Engineer: The target is TniQ, a Pseudomonas protein, possibly just one domain of it. The site is a set of strands with adjoining loops and a helical stretch.

Target sequence: MVEDLLPILRDRYPEFFSHAPLREIGCLPGWRGLLDELCGALTTYLKAHPEVPQVRARQVKEKFGGLRFYYSGGDATCRELIARAEERSLATCEVCGRAGMLGGEDWLRVRCLEHVNWLPPSDCA

Starting minibinder, 74 residues: MRKSEREKREEAFRILRILERHGVMRIVGYDEDGNPIVEPNDGEIIYFGSAMDAVDYFEEELLMIFIEELRRLQ

Computed backbone of the complex, before any changes:
């Protein structure tokens, strides 16, 4: 079974991940580091700018190979940090977090050479 | 062959109005670039980067509306 990232991210960044309707992180665990780096950068910025509304994740998922991070709050800087993380996801293997490439015929995905043909267990798809 | 970006944006807004009529969300405003500011039924206001992003966000709700409509036709 592929591990859901939500409990890990919620424990480490409750300010971003404790709100409904978020029930899961809809991507493979290879983006854990990418998301952790994003949330660290957001934390640093928001602590320095208490007037900025708190960022709260509303949906986080993979779509067409890339990360989609939908949220409330924030400002233009938060939007740029999130956009950079989404851009980085297009070069980060979704399975393991190493350098990857966007590919696939019927379903776009970002995979390193080791995981090009990796398939999730049927109960996780 | 492919729809223009203008046509995709217009279609996305038509879909958002369907979602609004079904009580899924409400468009409460637009940013400087015309992107929708949305209040989900039970959530905090979201500033989407495009109408297409907003449709993607509500894809499950849209699917449920479509399924329910098919059941009414039976």

How do they meet?

Analyst: All the structures and binding outcomes here are computed, not measured. Binder D56 and E59, on helix 2, form salt bridges with target K61 and K63, and D56 also reaches target R68 and Y70. Binder F48, D53 and Y57 rest against that tyrosine. In the loop before helix 2, I46 lies against target R58, while E44 pairs with target R56 and hydrogen-bonds to S72.

Engineer: Could E44→Q + F48→W + D56→N + E59→D boost the binder's affinity?

Analyst: No, binding is predicted to fall sharply. No reliable bound arrangement emerges, so the new contacts are unknown. The amides at 44 and 56 remove charges that paired with target R56, K61, K63 and R68. That is a plausible cause, but no single swap can be blamed.

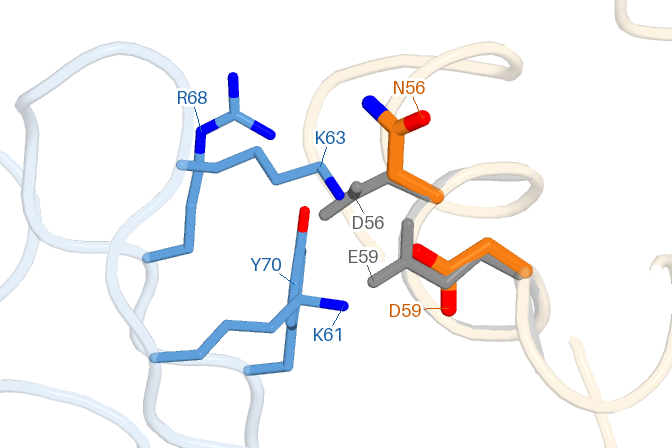
D56→N and E59→D laid onto the earlier pose, with old side chains gray, new ones orange, and target K61, K63, R68 and Y70 blue. Each close-up shows one of several predicted models, with close polar atoms joined by dashes; the discussion ignores those that don't recur across predictions.

Engineer: Is the binder worse after G43→L + D56→K + E59→L + E60→M than at the start?

Analyst: Yes, it is predicted to be far worse, with no dependable placement. Binder G43 only grazed the target and E60 had no stable contact, but D56 and E59 paired with target lysines. Putting lysine and leucine there may exchange attraction for repulsion, though the swaps aren't separated.

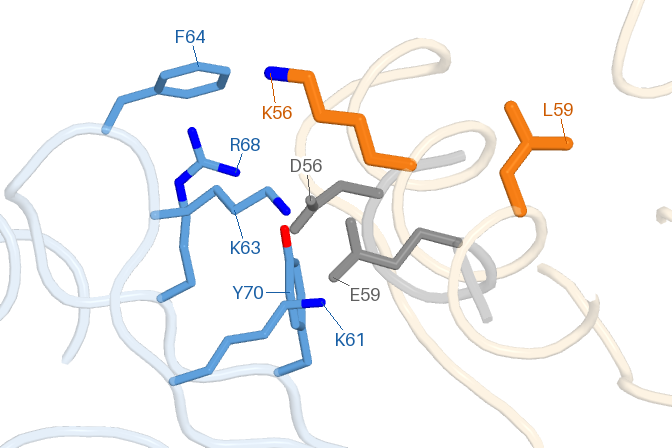
D56→K and E59→L laid onto the earlier pose, beside target K61, K63, F64, R68 and Y70.

Engineer: Does Y47→R + G49→A + M52→E + E60→D help or hurt?

Analyst: It helps in the prediction, and becomes the best design so far. None of the old residues touched the target steadily, and afterward only R47 brushes target R79. The contacts don't explain the gain or single out a swap.

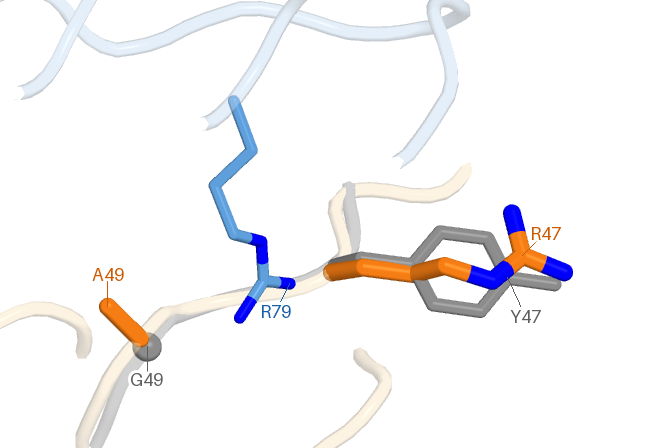
Y47→R and G49→A, with target R79.

Engineer: On that new base, does D31→R + I46→V + F48→V + D53→Y do anything to binding at all?

Analyst: Yes, it greatly weakens predicted binding. Binder I46 sat against target R58 and Y71, which the shorter valine hardly reaches, and R31 loses the aspartate's faint touch on target R79. Binder V48 and Y53 still meet target Y70, and Y53 adds target R68, but the binder shifts and its E44 leaves target R56. Looser loop packing may contribute.

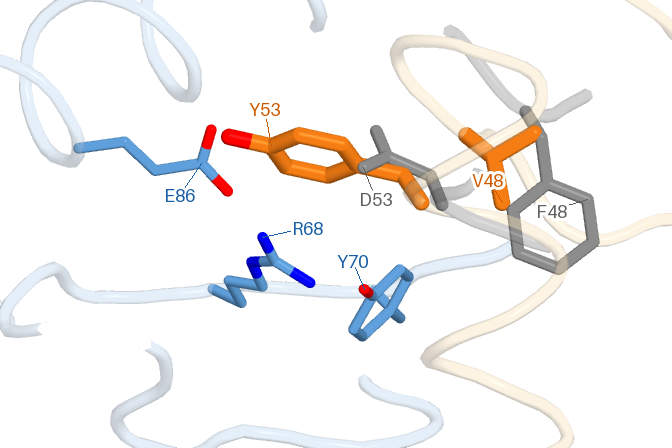
D53→Y and F48→V, with target R68, Y70 and E86.

Engineer: Would the R17→E variant outcompete the best design so far?

Analyst: Plausibly not; they are predicted to be evenly matched. This helix 1 position makes no lasting target contact with either charge, which probably explains the tie. R17 stays.

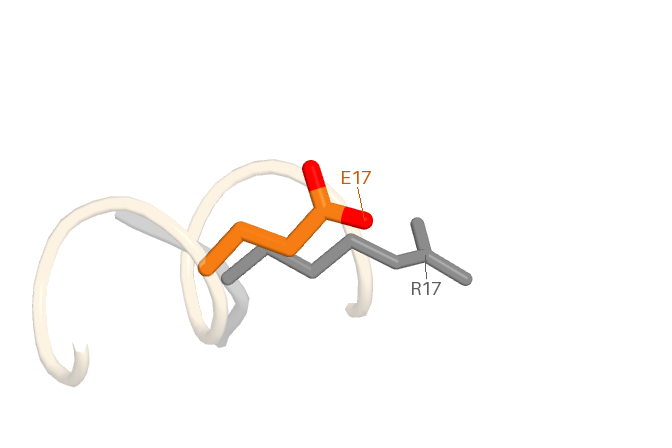
R17→E, with no target residue near enough to draw.

Engineer: How would Y57→N change the binder's engagement with the target?

Analyst: It severely weakens modelled engagement. The helix 2 tyrosine lay against target R58, Q59 and Y70, with a backbone hydrogen bond to Q59. Asparagine yields no trustworthy pose, probably because a small amide cannot replace the ring's broad surface.

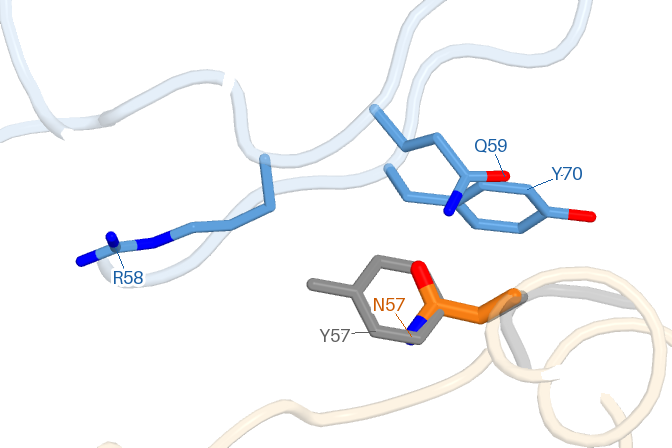
Y57→N laid onto the earlier pose, beside target R58, Q59 and Y70.

Engineer: Could D56→E boost affinity?

Analyst: No, a large loss is predicted, and the binder has no settled placement. Aspartate paired with target K61 and K63 and hydrogen-bonded to Y70. Glutamate keeps the charge but is one carbon longer, suggesting that fit matters here beyond charge.

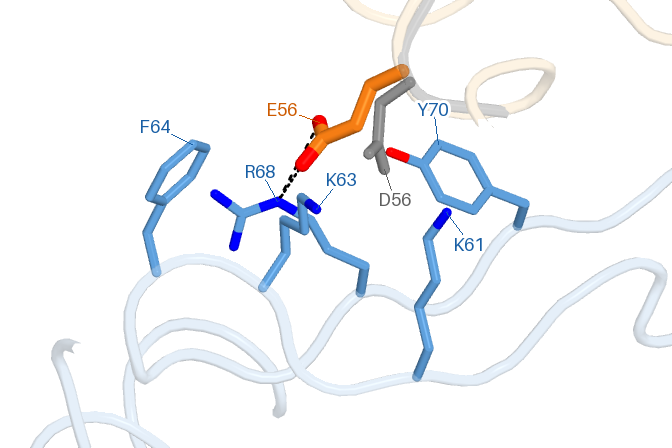
D56→E, with target K61, K63, F64, R68 and Y70.

Engineer: Is the binder worse after I27→L than the best design so far?

Analyst: No, it is predicted to bind better, and the swap is kept. Neither residue on strand 1 steadily touches the target, but the pose moves. Binder E32 now meets target A76, and binder D33 pairs with target R79. Binder E44 exchanges target R56 and S72 for a backbone hydrogen bond to R58, while binder D56 loses its salt bridge to target K61. The benefit appears indirect.

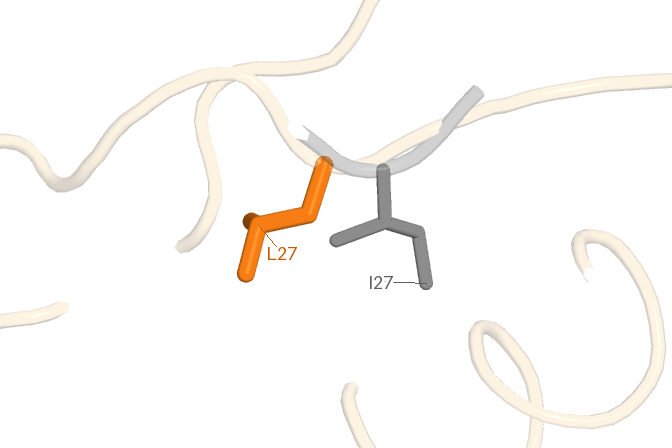
I27→L, with no target residue near enough to draw.

Engineer: Does F48→L help or hurt?

Analyst: It hurts predicted binding badly. Leucine in this loop still touches target Y70, as phenylalanine did, but the binder moves. Despite gains at target S72 and K61, binder D31, E32 and D33 lose their hold on target A76 and R79. The ring may set the binder's orientation, which would also fit the earlier design containing valine.

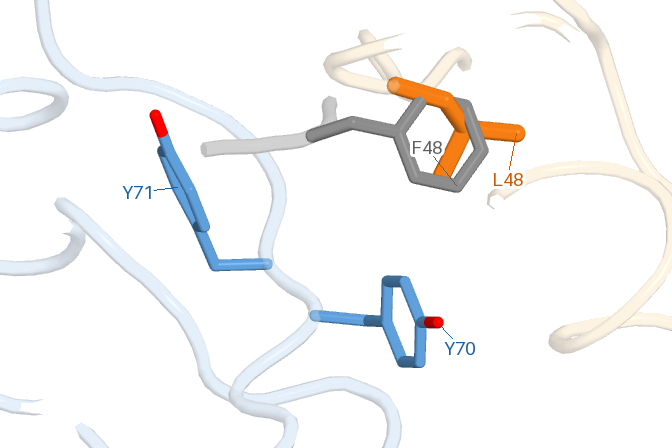
F48→L, with target Y70 and Y71.

Engineer: Does A49→G do anything to binding at all?

Analyst: Yes, it is expected to weaken it greatly, leaving no reliable pose. By now this loop alanine nestles against target I82 and A83. Glycine removes the methyl group and loosens the backbone. The starting design docked with glycine here, so the need for alanine probably depends on the swaps made since.

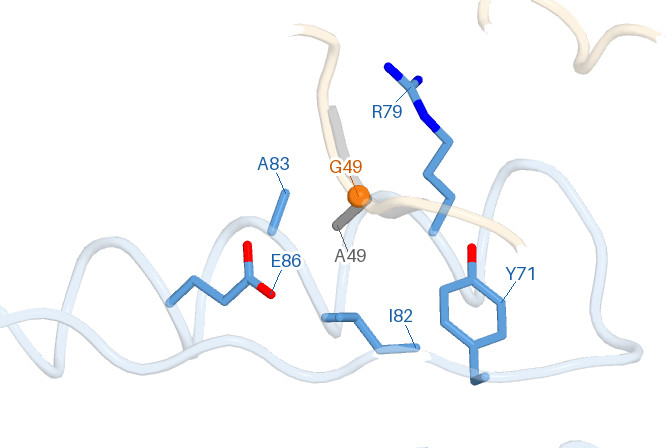
A49→G, with target Y71, R79, I82, A83 and E86.

Engineer: Would the K8→L variant outcompete the best design so far?

Analyst: Probably not; their computed binding is about equal. Neither residue on helix 1 has a stable target contact. Binder E44 gains packing against target R58 as binder I45 loses its backbone hydrogen bond there. K8 stays.

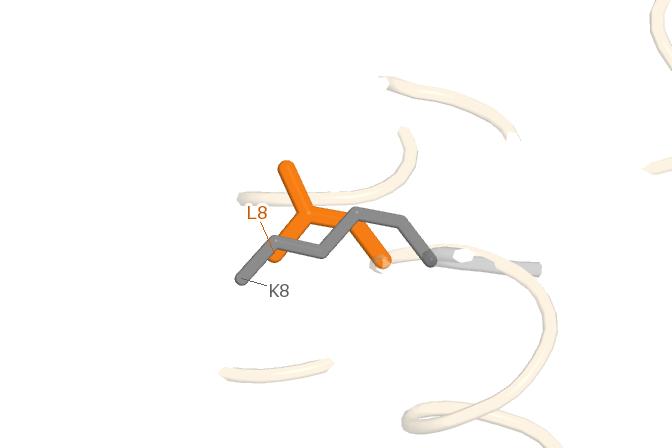
K8→L, with no target residue near enough to draw.

Engineer: How would Y57→L change engagement?

Analyst: Predicted engagement becomes far weaker. The tyrosine leaned on target Y70, and with leucine no convincing complex forms. Since asparagine fared similarly, the missing feature may be a flat ring, which hydrophobicity alone doesn't replace.

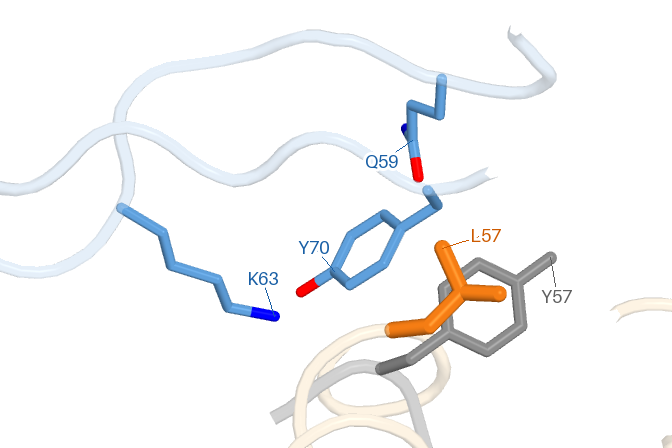
Y57→L, with target Q59, K63 and Y70.

Engineer: Could Y57→F boost affinity?

Analyst: No, predicted binding stays about level, so Y57 remains. Phenylalanine sits against target Y70 as tyrosine does. This suggests that the ring does the work and the hydroxyl is dispensable.

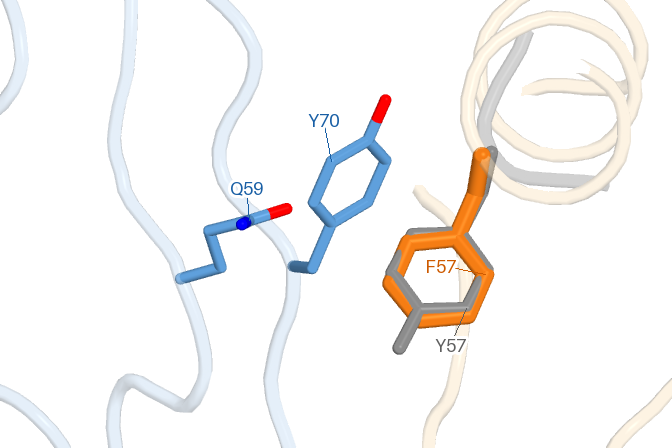
Y57→F, with target Q59 and Y70.

Engineer: Is the binder worse after R47→W than the best design so far?

Analyst: Yes, it is modelled to bind worse. The loop arginine lay against target Y71, their backbones hydrogen-bonded, whereas tryptophan merely skims target R79. The binder shifts, regaining bonds to target S72 and K61 but losing contacts at A76, R79 and R58. The rigid, bulky ring may keep the loop from settling alongside the target strand.

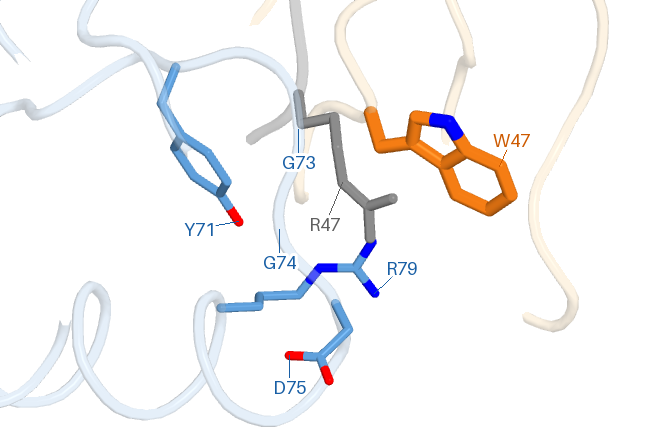
R47→W, with target Y71, G73, G74, D75 and R79.

Engineer: Does I45→E help or hurt?

Analyst: It helps predicted binding, giving a new best design so far. The loop isoleucine made a backbone hydrogen bond to target R58. Glutamate instead lies against target S72 and hydrogen-bonds to the backbone of G73. Binder R47 also bonds to that backbone, and binder E44 gains a salt bridge with target R58. A polar side chain seems to suit this stretch of available backbone.

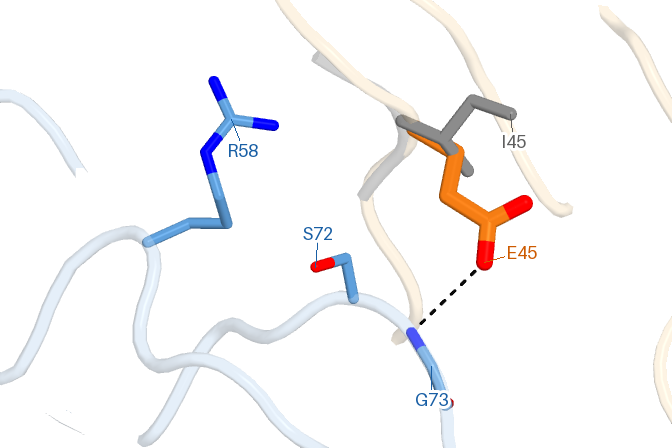
I45→E, with target R58, S72 and G73.

Engineer: Does D60→L do anything to binding at all?

Analyst: Yes, computed binding drops steeply. At this stage D60, on helix 2, forms salt bridges with target K61 and K63. Leucine scarcely reaches them and offers no countercharge, which likely accounts for the loss.

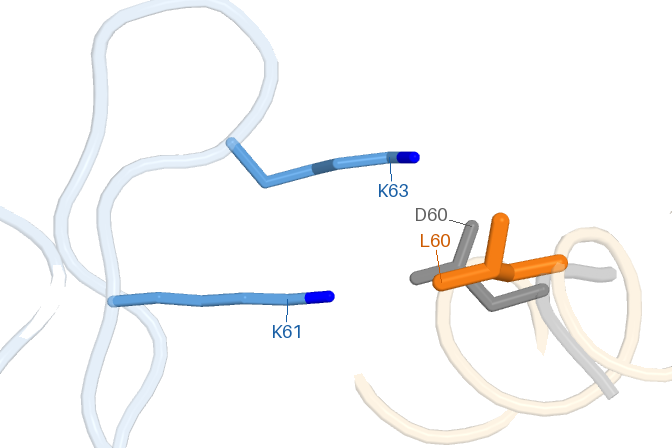
D60→L, with target K61 and K63.

Engineer: Would the D56→R variant outcompete the best design so far?

Analyst: No, it is predicted to lose. Arginine keeps the packing against target K63 and F64, but the backbone hydrogen bond to K63 goes, and a salt bridge with target R68 becomes a meeting of positive charges. That probably outweighs binder D53's new contact with target Y70.

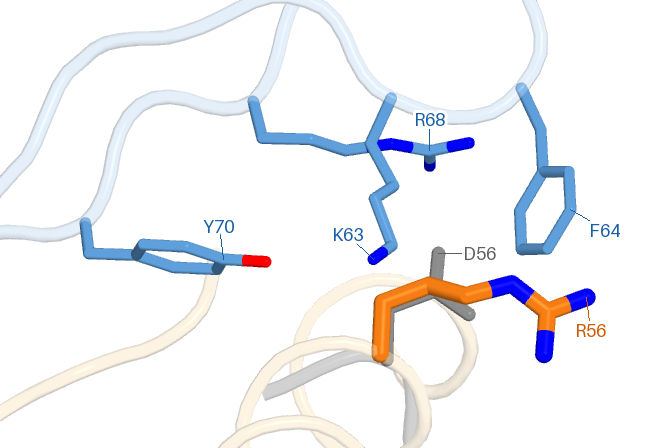
D56→R, with target K63, F64, R68 and Y70.

Engineer: How would D53→N change engagement?

Analyst: It weakens predicted engagement. This helix 2 aspartate paired with target R68 while sitting near the like charge of target E86. Asparagine hydrogen-bonds to both and adds a backbone hydrogen bond to target Y70. Apparently the salt bridge is worth more than those bonds and the relief from repulsion.

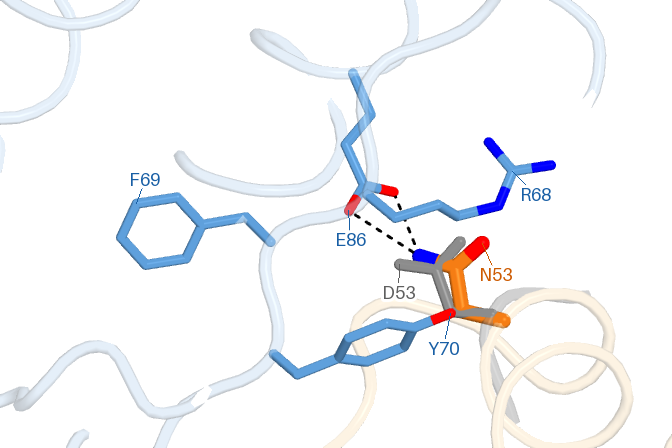
D53→N, with target R68, F69, Y70 and E86.

Engineer: Which design is best overall?

Analyst: The one carrying I27→L + I45→E + Y47→R + G49→A + M52→E + E60→D. It is predicted to bind far better than the start, with a confidently modelled interface.

Final sequence: MRKSEREKREEAFRILRILERHGVMRLVGYDEDGNPIVEPNDGEEIRFASAEDAVDYFEDELLMIFIEELRRLQ

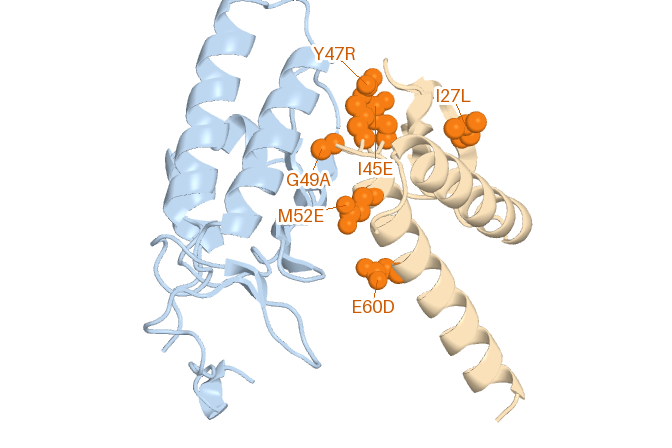
The whole final complex, with the target pale blue, the binder pale orange, and side chains that differ from the start as orange spheres.

Engineer: What does this target want from a binder?

Analyst: The predictions favor acidic side chains around an aromatic center. On helix 2, binder E52, D53 and D56 pair with target R68, and binder D60 with target K61 and K63. Against target Y70, they favor phenylalanine at binder position 48 and tyrosine or phenylalanine at 57.

In the binder's loop, they favor E45 and R47 along target Y71 to G73, and A49 against target I82 and A83. Binder E44 and I46 hold target R58, while binder D31 and D33 pair with target R79. Leucine at binder position 27 seems to help from outside the interface.

They argue against neutralizing the binder's acids at 53 and 60, lengthening or reversing the one at 56, removing the rings at 48 and 57, and placing tryptophan at 47 or glycine at 49.